# Side-chain replacements in a nanobody against ribosomal protein L30e

The target is 50S ribosomal protein L30e from the DPANN group.

Target sequence: MAKKVEIGKEVTEIKKAIEVGKIVIGTQRTLKSLKLGRLKKIFLANNCPQRTKDDIEYYSKIANVEVVNLEEPNEELGTICKKQFSISVLSIPKEE

Starting nanobody, numbered sequentially along the chain: QVQLVESGGGLVQAGGSLRLSCAASGSISRLYIMGWYRQAPGKQRELVAAIDFDGDTAYADSVKGRFTISRGNAKNTVYLQMNSLSVEDTAVYYCAASRRYLPGRMRLEEAYDYWGQGTQVTVSS

All structures and effects on binding are a prediction model's estimates, presumably reasonable but not measured.

## 1. R99→G and P103→N

For the R99→G, P103→N candidate, predicted affinity declines sharply from that of the starting design, which serves as the reference until bettered. In the binder's CDR3, R99 forms salt bridges with target E10 and E71 and pairs with the backbone of target N69, while P103 rests against target N64 and V65. The candidate cannot be placed reliably. Lost charge and a looser backbone at 99 may contribute, but the replacements are not separated.

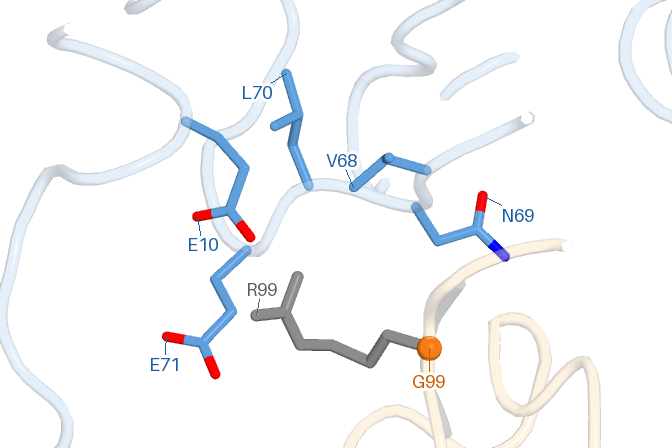
R99→G overlaid on the reference pose near target E10, N69 and E71, with the old side chain gray, the new residue orange and target residues blue. Here and below, any dashes link polar atoms that lie close in one sampled model; the description keeps to bonds found in a majority of the models.

## 2. R100→M and Y101→D

R100→M with Y101→D is a predicted loser for binding, by a wide margin. Binder R100 pairs with target E10 and touches V68, while binder Y101 lies against target K61 and hydrogen-bonds to V67 through the backbone. No dependable complex emerges. Aspartate could in principle attract the lysine, but it lacks tyrosine's broad surface, and methionine cannot form a salt bridge.

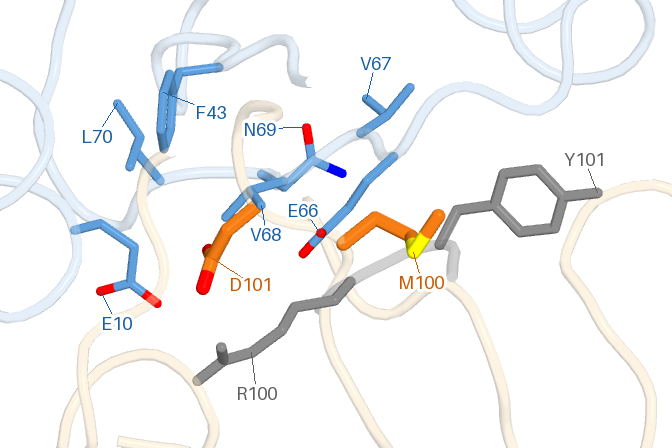
R100→M and Y101→D overlaid near target E10, V67 and V68.

## 3. D52→L

Computationally, the binder carrying D52→L binds less favorably than the reference. D52 is one of three CDR2 aspartates forming salt bridges with target K61. Leucine is similar in shape but uncharged, so the loss is plausibly electrostatic, although its own contacts are uncertain.

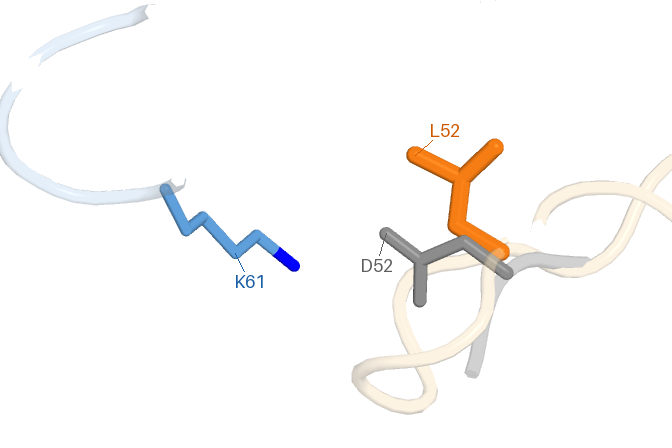
D52→L overlaid beside target K61.

## 4. R30→S and P103→R

The computed result for R30→S with P103→R is much weaker binding. In the binder's CDR1, R30 bridges to target D54 and E57, which serine cannot do. Arginine at binder 103 adds bulk and charge where proline meets target N64 and V65. With the new arrangement unresolved, either replacement could be responsible.

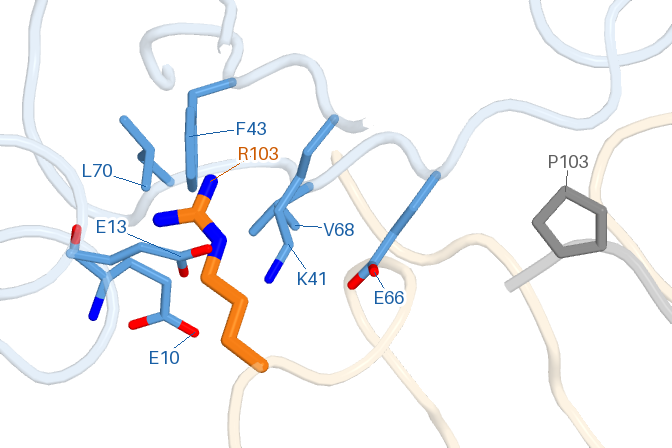
P103→R overlaid near target E10, E13, K41, F43 and E66.

## 5. R30→K, Y32→A and Y114→E

The R30→K, Y32→A, Y114→E candidate greatly underperforms the reference in predicted binding, and its placement is uncertain. Lysine keeps the charge at binder 30. Alanine, however, removes a ring that lies against target E57, V67 and N69, and glutamate puts a negative charge where binder Y114 hydrogen-bonds to target E71. Both changes look costly, though neither is isolated.

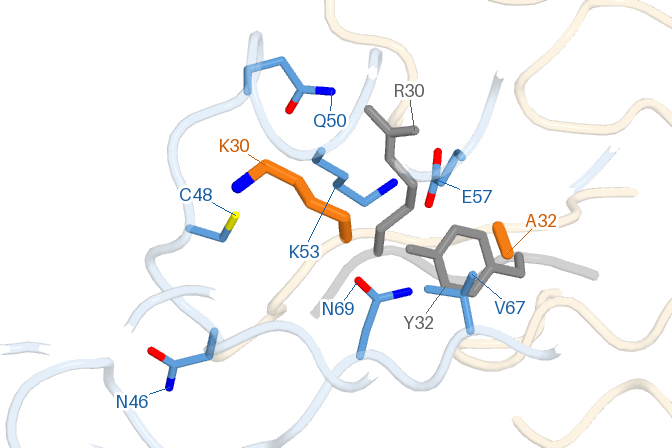
R30→K and Y32→A with target K53, E57, V67 and N69.

## 6. Y101→N and L102→G

If Y101→N and L102→G were made, binding would be expected to suffer severely. These neighboring binder residues cover target K61 and E66, respectively. Shrinking both leaves no credible binding geometry, perhaps because it removes packing surface and loosens the segment that pairs with the backbone of target V67.

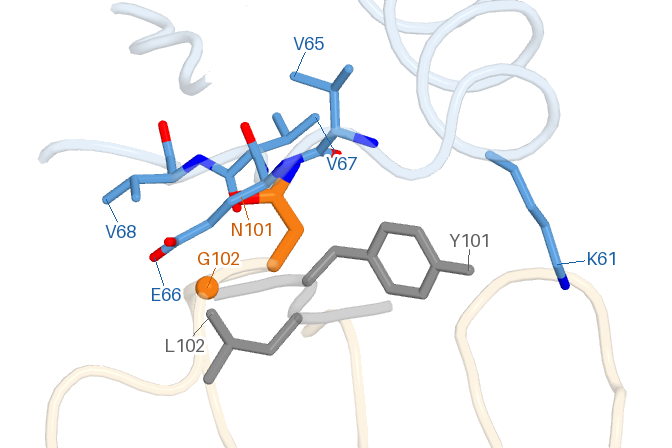
Y101→N and L102→G overlaid near target K61, E66 and V67.

## 7. I33→A and P103→G

For the I33→A, P103→G candidate, modelled affinity declines. Binder I33 makes no persistent target contact, so any effect there is probably indirect. Glycine at 103 gives up proline's rigidity and the ring that meets target N64 and V65. The new contacts are too uncertain to distinguish these explanations.

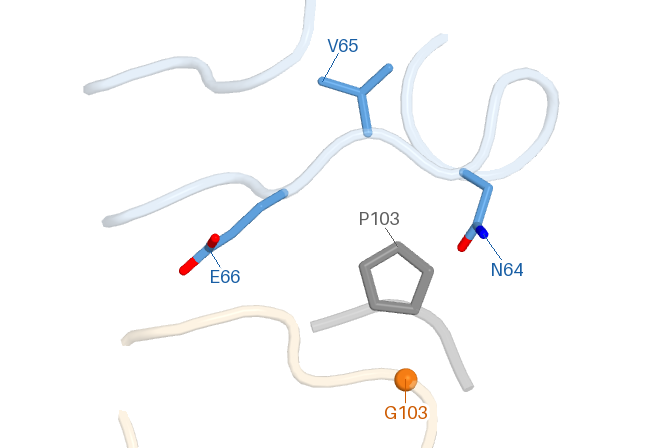
P103→G with target N64, V65 and E66.

## 8. R30→G and L102→G

R30→G with L102→G comes out as a heavy loser in predicted binding. The binder gives up the side chain that bridges to target D54 and E57, along with the leucine resting on target E66, and finds no well-defined position. The pair does not reveal which removal matters more.

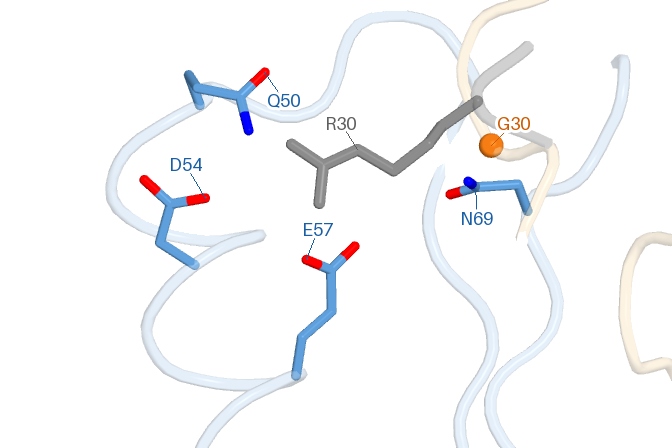
R30→G overlaid near target D54, E57 and N69.

## 9. D52→I and R99→Q

With D52→I and R99→Q, computed binding compares very unfavorably with the reference. Both replacements neutralize binder charges, one facing target K61 and the other target E10 and E71. Weaker attraction at two separate sites may explain why the candidate does not dock convincingly.

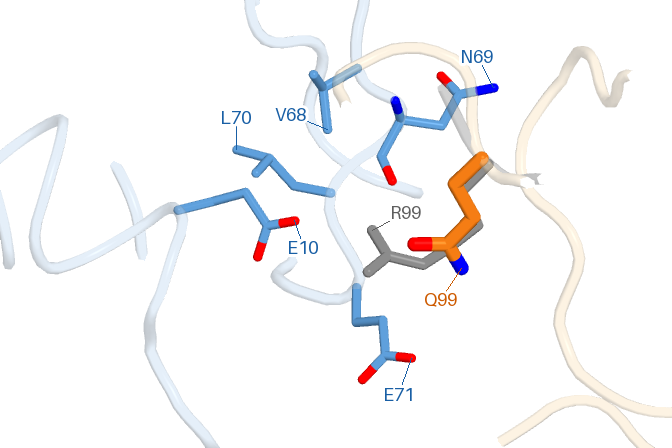
R99→Q overlaid near target E10, N69 and E71.

## 10. F53→Y and P103→A

The calculation for F53→Y with P103→A gives tighter binding, and this candidate becomes the reference. Binder Y53 only grazes target E57 and K61, whereas phenylalanine sits against E57. Binder A103 likewise just brushes target N64, but the neighboring L102 now packs against that residue. The loop may settle differently, although these mostly lighter contacts do not fully explain the gain.

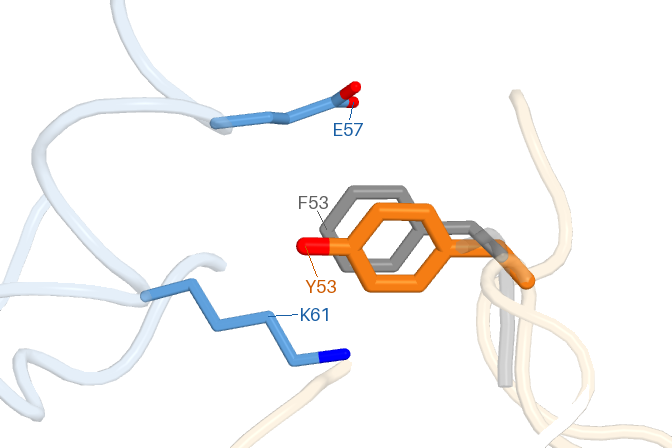
F53→Y with target E57 and K61.

## 11. Y32→K

The Y32→K candidate's predicted binding falls far short of the reference. Binder Y32 hydrogen-bonds to target E57 and N69 and packs against both, as well as V67. Lysine might pair with the glutamate, yet no reliable complex results, suggesting that charge cannot substitute for the ring and its hydroxyl.

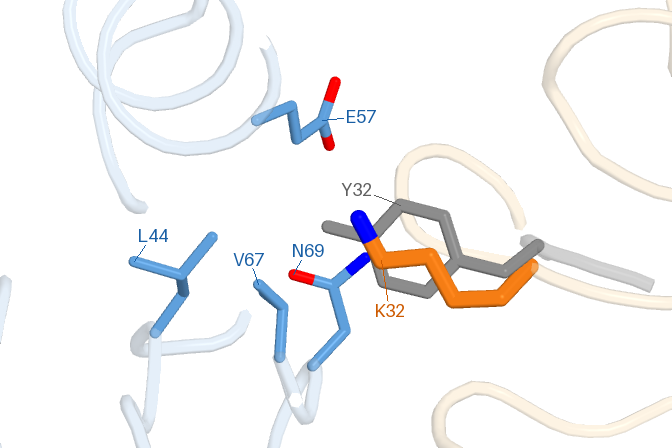
Y32→K overlaid near target L44, E57, V67 and N69.

## 12. Y32→V

If Y32→V were made, binding would be badly compromised, according to the prediction. Valine is hydrophobic but short, and its side chain cannot hydrogen-bond to target E57 or N69. The pose is again unresolved. Together with the lysine and alanine candidates, this suggests that binder position 32 needs tyrosine's combination of reach, flat surface and polarity.

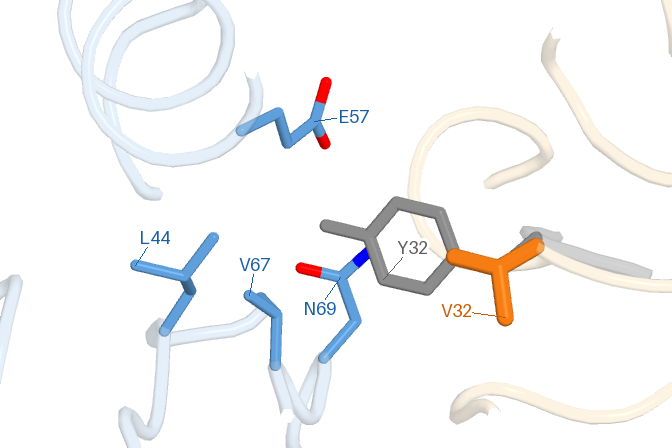
Y32→V overlaid near target L44, E57, V67 and N69.

## 13. D52→L with Y53 and A103 present

For D52→L in the updated reference, predicted affinity drops steeply. Leucine again removes a salt bridge to target K61 and leaves the binder's position in doubt. A loss in both backgrounds implies that binder D54 and D56 cannot compensate for this carboxylate.

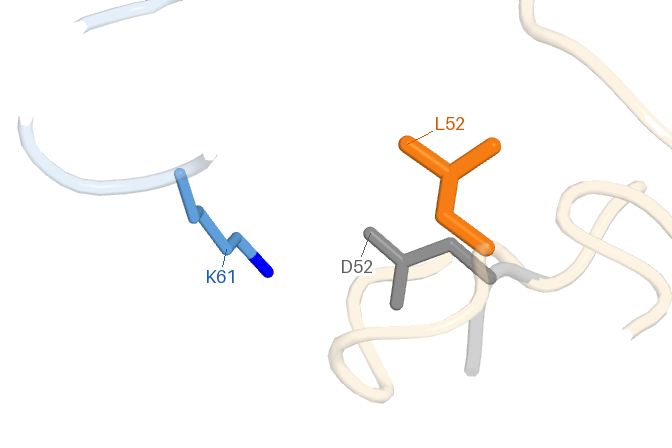
D52→L overlaid beside target K61.

## 14. R99→Y and L102→F

R99→Y with L102→F loses by a large margin in modelled binding. Tyrosine cannot reproduce arginine's salt bridges to target E10 and E71, and phenylalanine may fit poorly where leucine lies along target N64, V65 and E66. Without a trustworthy structure, both explanations remain tentative.

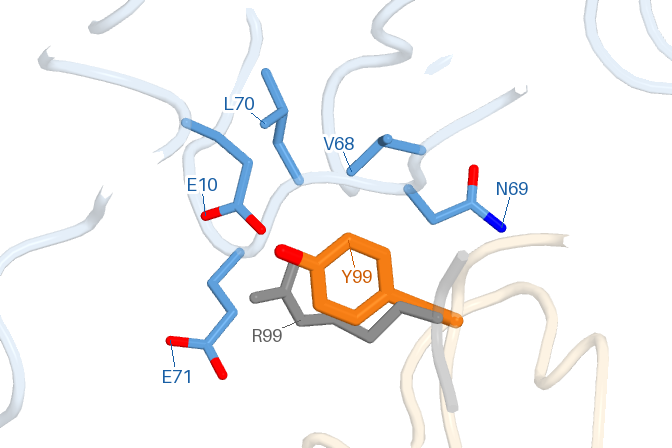
R99→Y overlaid near target E10, N69 and E71.

## 15. R99→Q and R100→Q

Computationally, the binder carrying R99→Q and R100→Q binds far less favorably than the reference, with no settled orientation. In this reference, binder R100 touches target V68 and sits near the like-charged target K9. Any relief of that repulsion is apparently outweighed, possibly by the loss of R99's salt bridges to target E10 and E71.

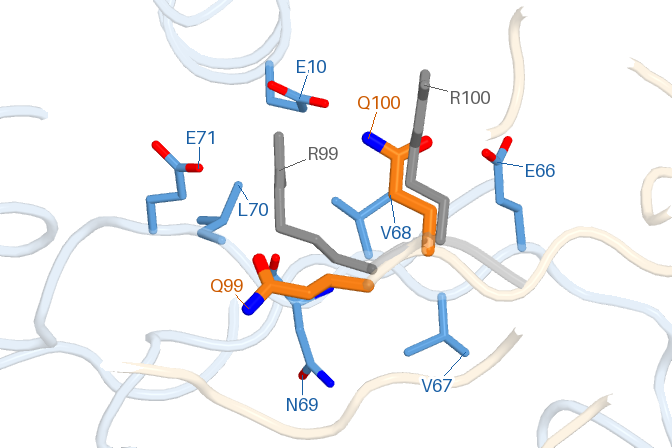
R99→Q and R100→Q overlaid near target E10, E66, V68 and E71.

## 16. D54→S

The computed result for binder D54→S is much tighter binding, and the replacement is carried forward. Serine exchanges a salt bridge and packing with target K61 for a hydrogen bond. Binder Y32 gains contact with target V68, while binder R30 loses its bridge to target D54 and its packing on E57. The bond between binder Y114 and target E71 also disappears.

These contacts alone do not account for so large a gain. One possibility is that three clustered aspartates repel each other and are costly to desolvate, so a small neutral partner for the lysine is preferable at 54.

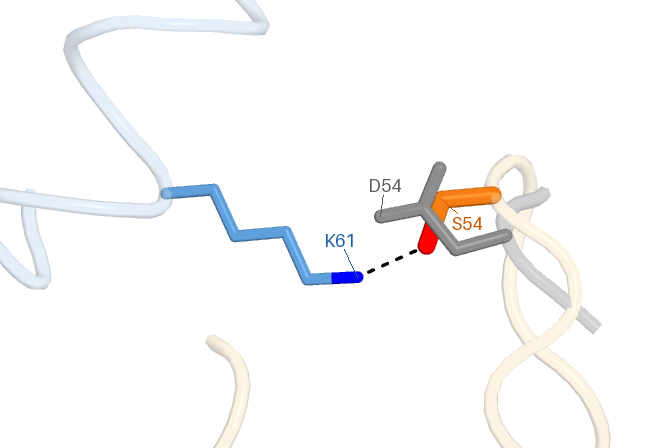
D54→S with target K61.

## 17. I28→S and R30→G

The I28→S, R30→G candidate outperforms the reference in predicted binding and takes its place. Binder residue 28 no longer touches target N46. Binder G30 gives up the salt bridge to target E57 but keeps the backbone hydrogen bond to N69. Binder Y114 regains its bond to target E71, while binder S29 loses one to the backbone of target L70.

The arginine is therefore dispensable here, which hints that L102→G drives the loss in candidate 8, although the backgrounds differ. Neither replacement can be credited alone.

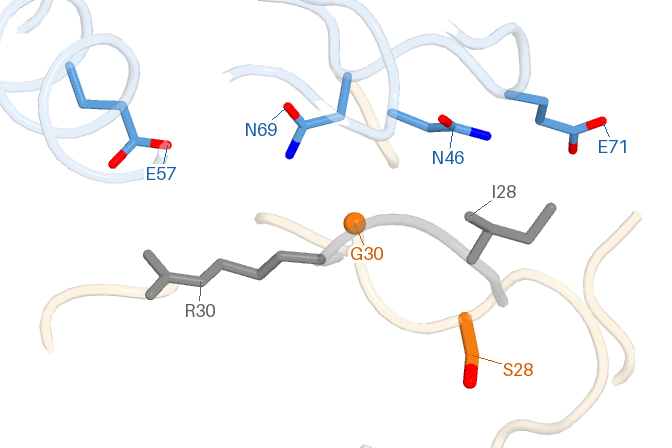
I28→S and R30→G with target N46, E57, N69 and E71.

## 18. R105→S, M106→L and E109→P

If R105→S, M106→L and E109→P were made, binding would be expected to improve, and all three are kept. None of these binder positions contacts the target persistently, before or after. Elsewhere, binder S27 gains packing against target E71 and binder R99 a hydrogen bond to the backbone of target L70, while binder Y114 releases target E71. An indirect effect on CDR3 shape is plausible, but it cannot be assigned to one replacement.

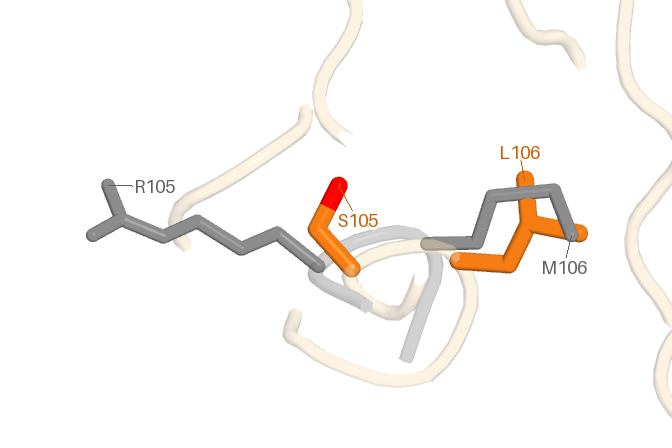
R105→S and M106→L, with no target residue close enough to be drawn.

## Final design and interface preferences

Candidate 18 is the best design overall, with a confidently modelled interface and far better predicted binding than the start. It carries I28→S, R30→G, F53→Y, D54→S, P103→A, R105→S, M106→L and E109→P.

Final sequence: QVQLVESGGGLVQAGGSLRLSCAASGSSSGLYIMGWYRQAPGKQRELVAAIDYSGDTAYADSVKGRFTISRGNAKNTVYLQMNSLSVEDTAVYYCAASRRYLAGSLRLPEAYDYWGQGTQVTVSS

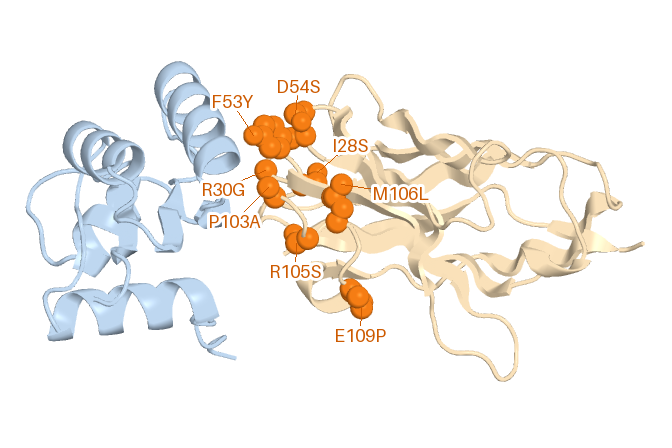
The final complex, with the target pale blue, the binder pale orange and side chains that differ from the start as orange spheres.

The predictions favor a CDR3 that runs along the target's V65–N69 strand, with binder R99 and Y101 pairing backbone to backbone with target N69 and V67. They favor keeping the binder's arginines at 99 and 100, an aromatic ring at 101 and leucine at 102. That evidence comes from combined replacements, and the arginines' salt bridges shift: in the final design R99 has none, while R100 pairs with target E66.

Single replacements give firmer guidance. The binder does best with tyrosine at 32, against target E57, V67 and N69. Around target K61, the favored binder arrangement is aspartate at 52 and a neutral serine at 54, alongside the unvaried D56. Binder position 30 can contribute through its backbone alone, and 103 accepts alanine.

The predictions argue against removing the ring at binder 32, placing a hydrophobic residue at 52, restoring the acid at 54, neutralizing 99, or stripping side chains from the 99–102 segment.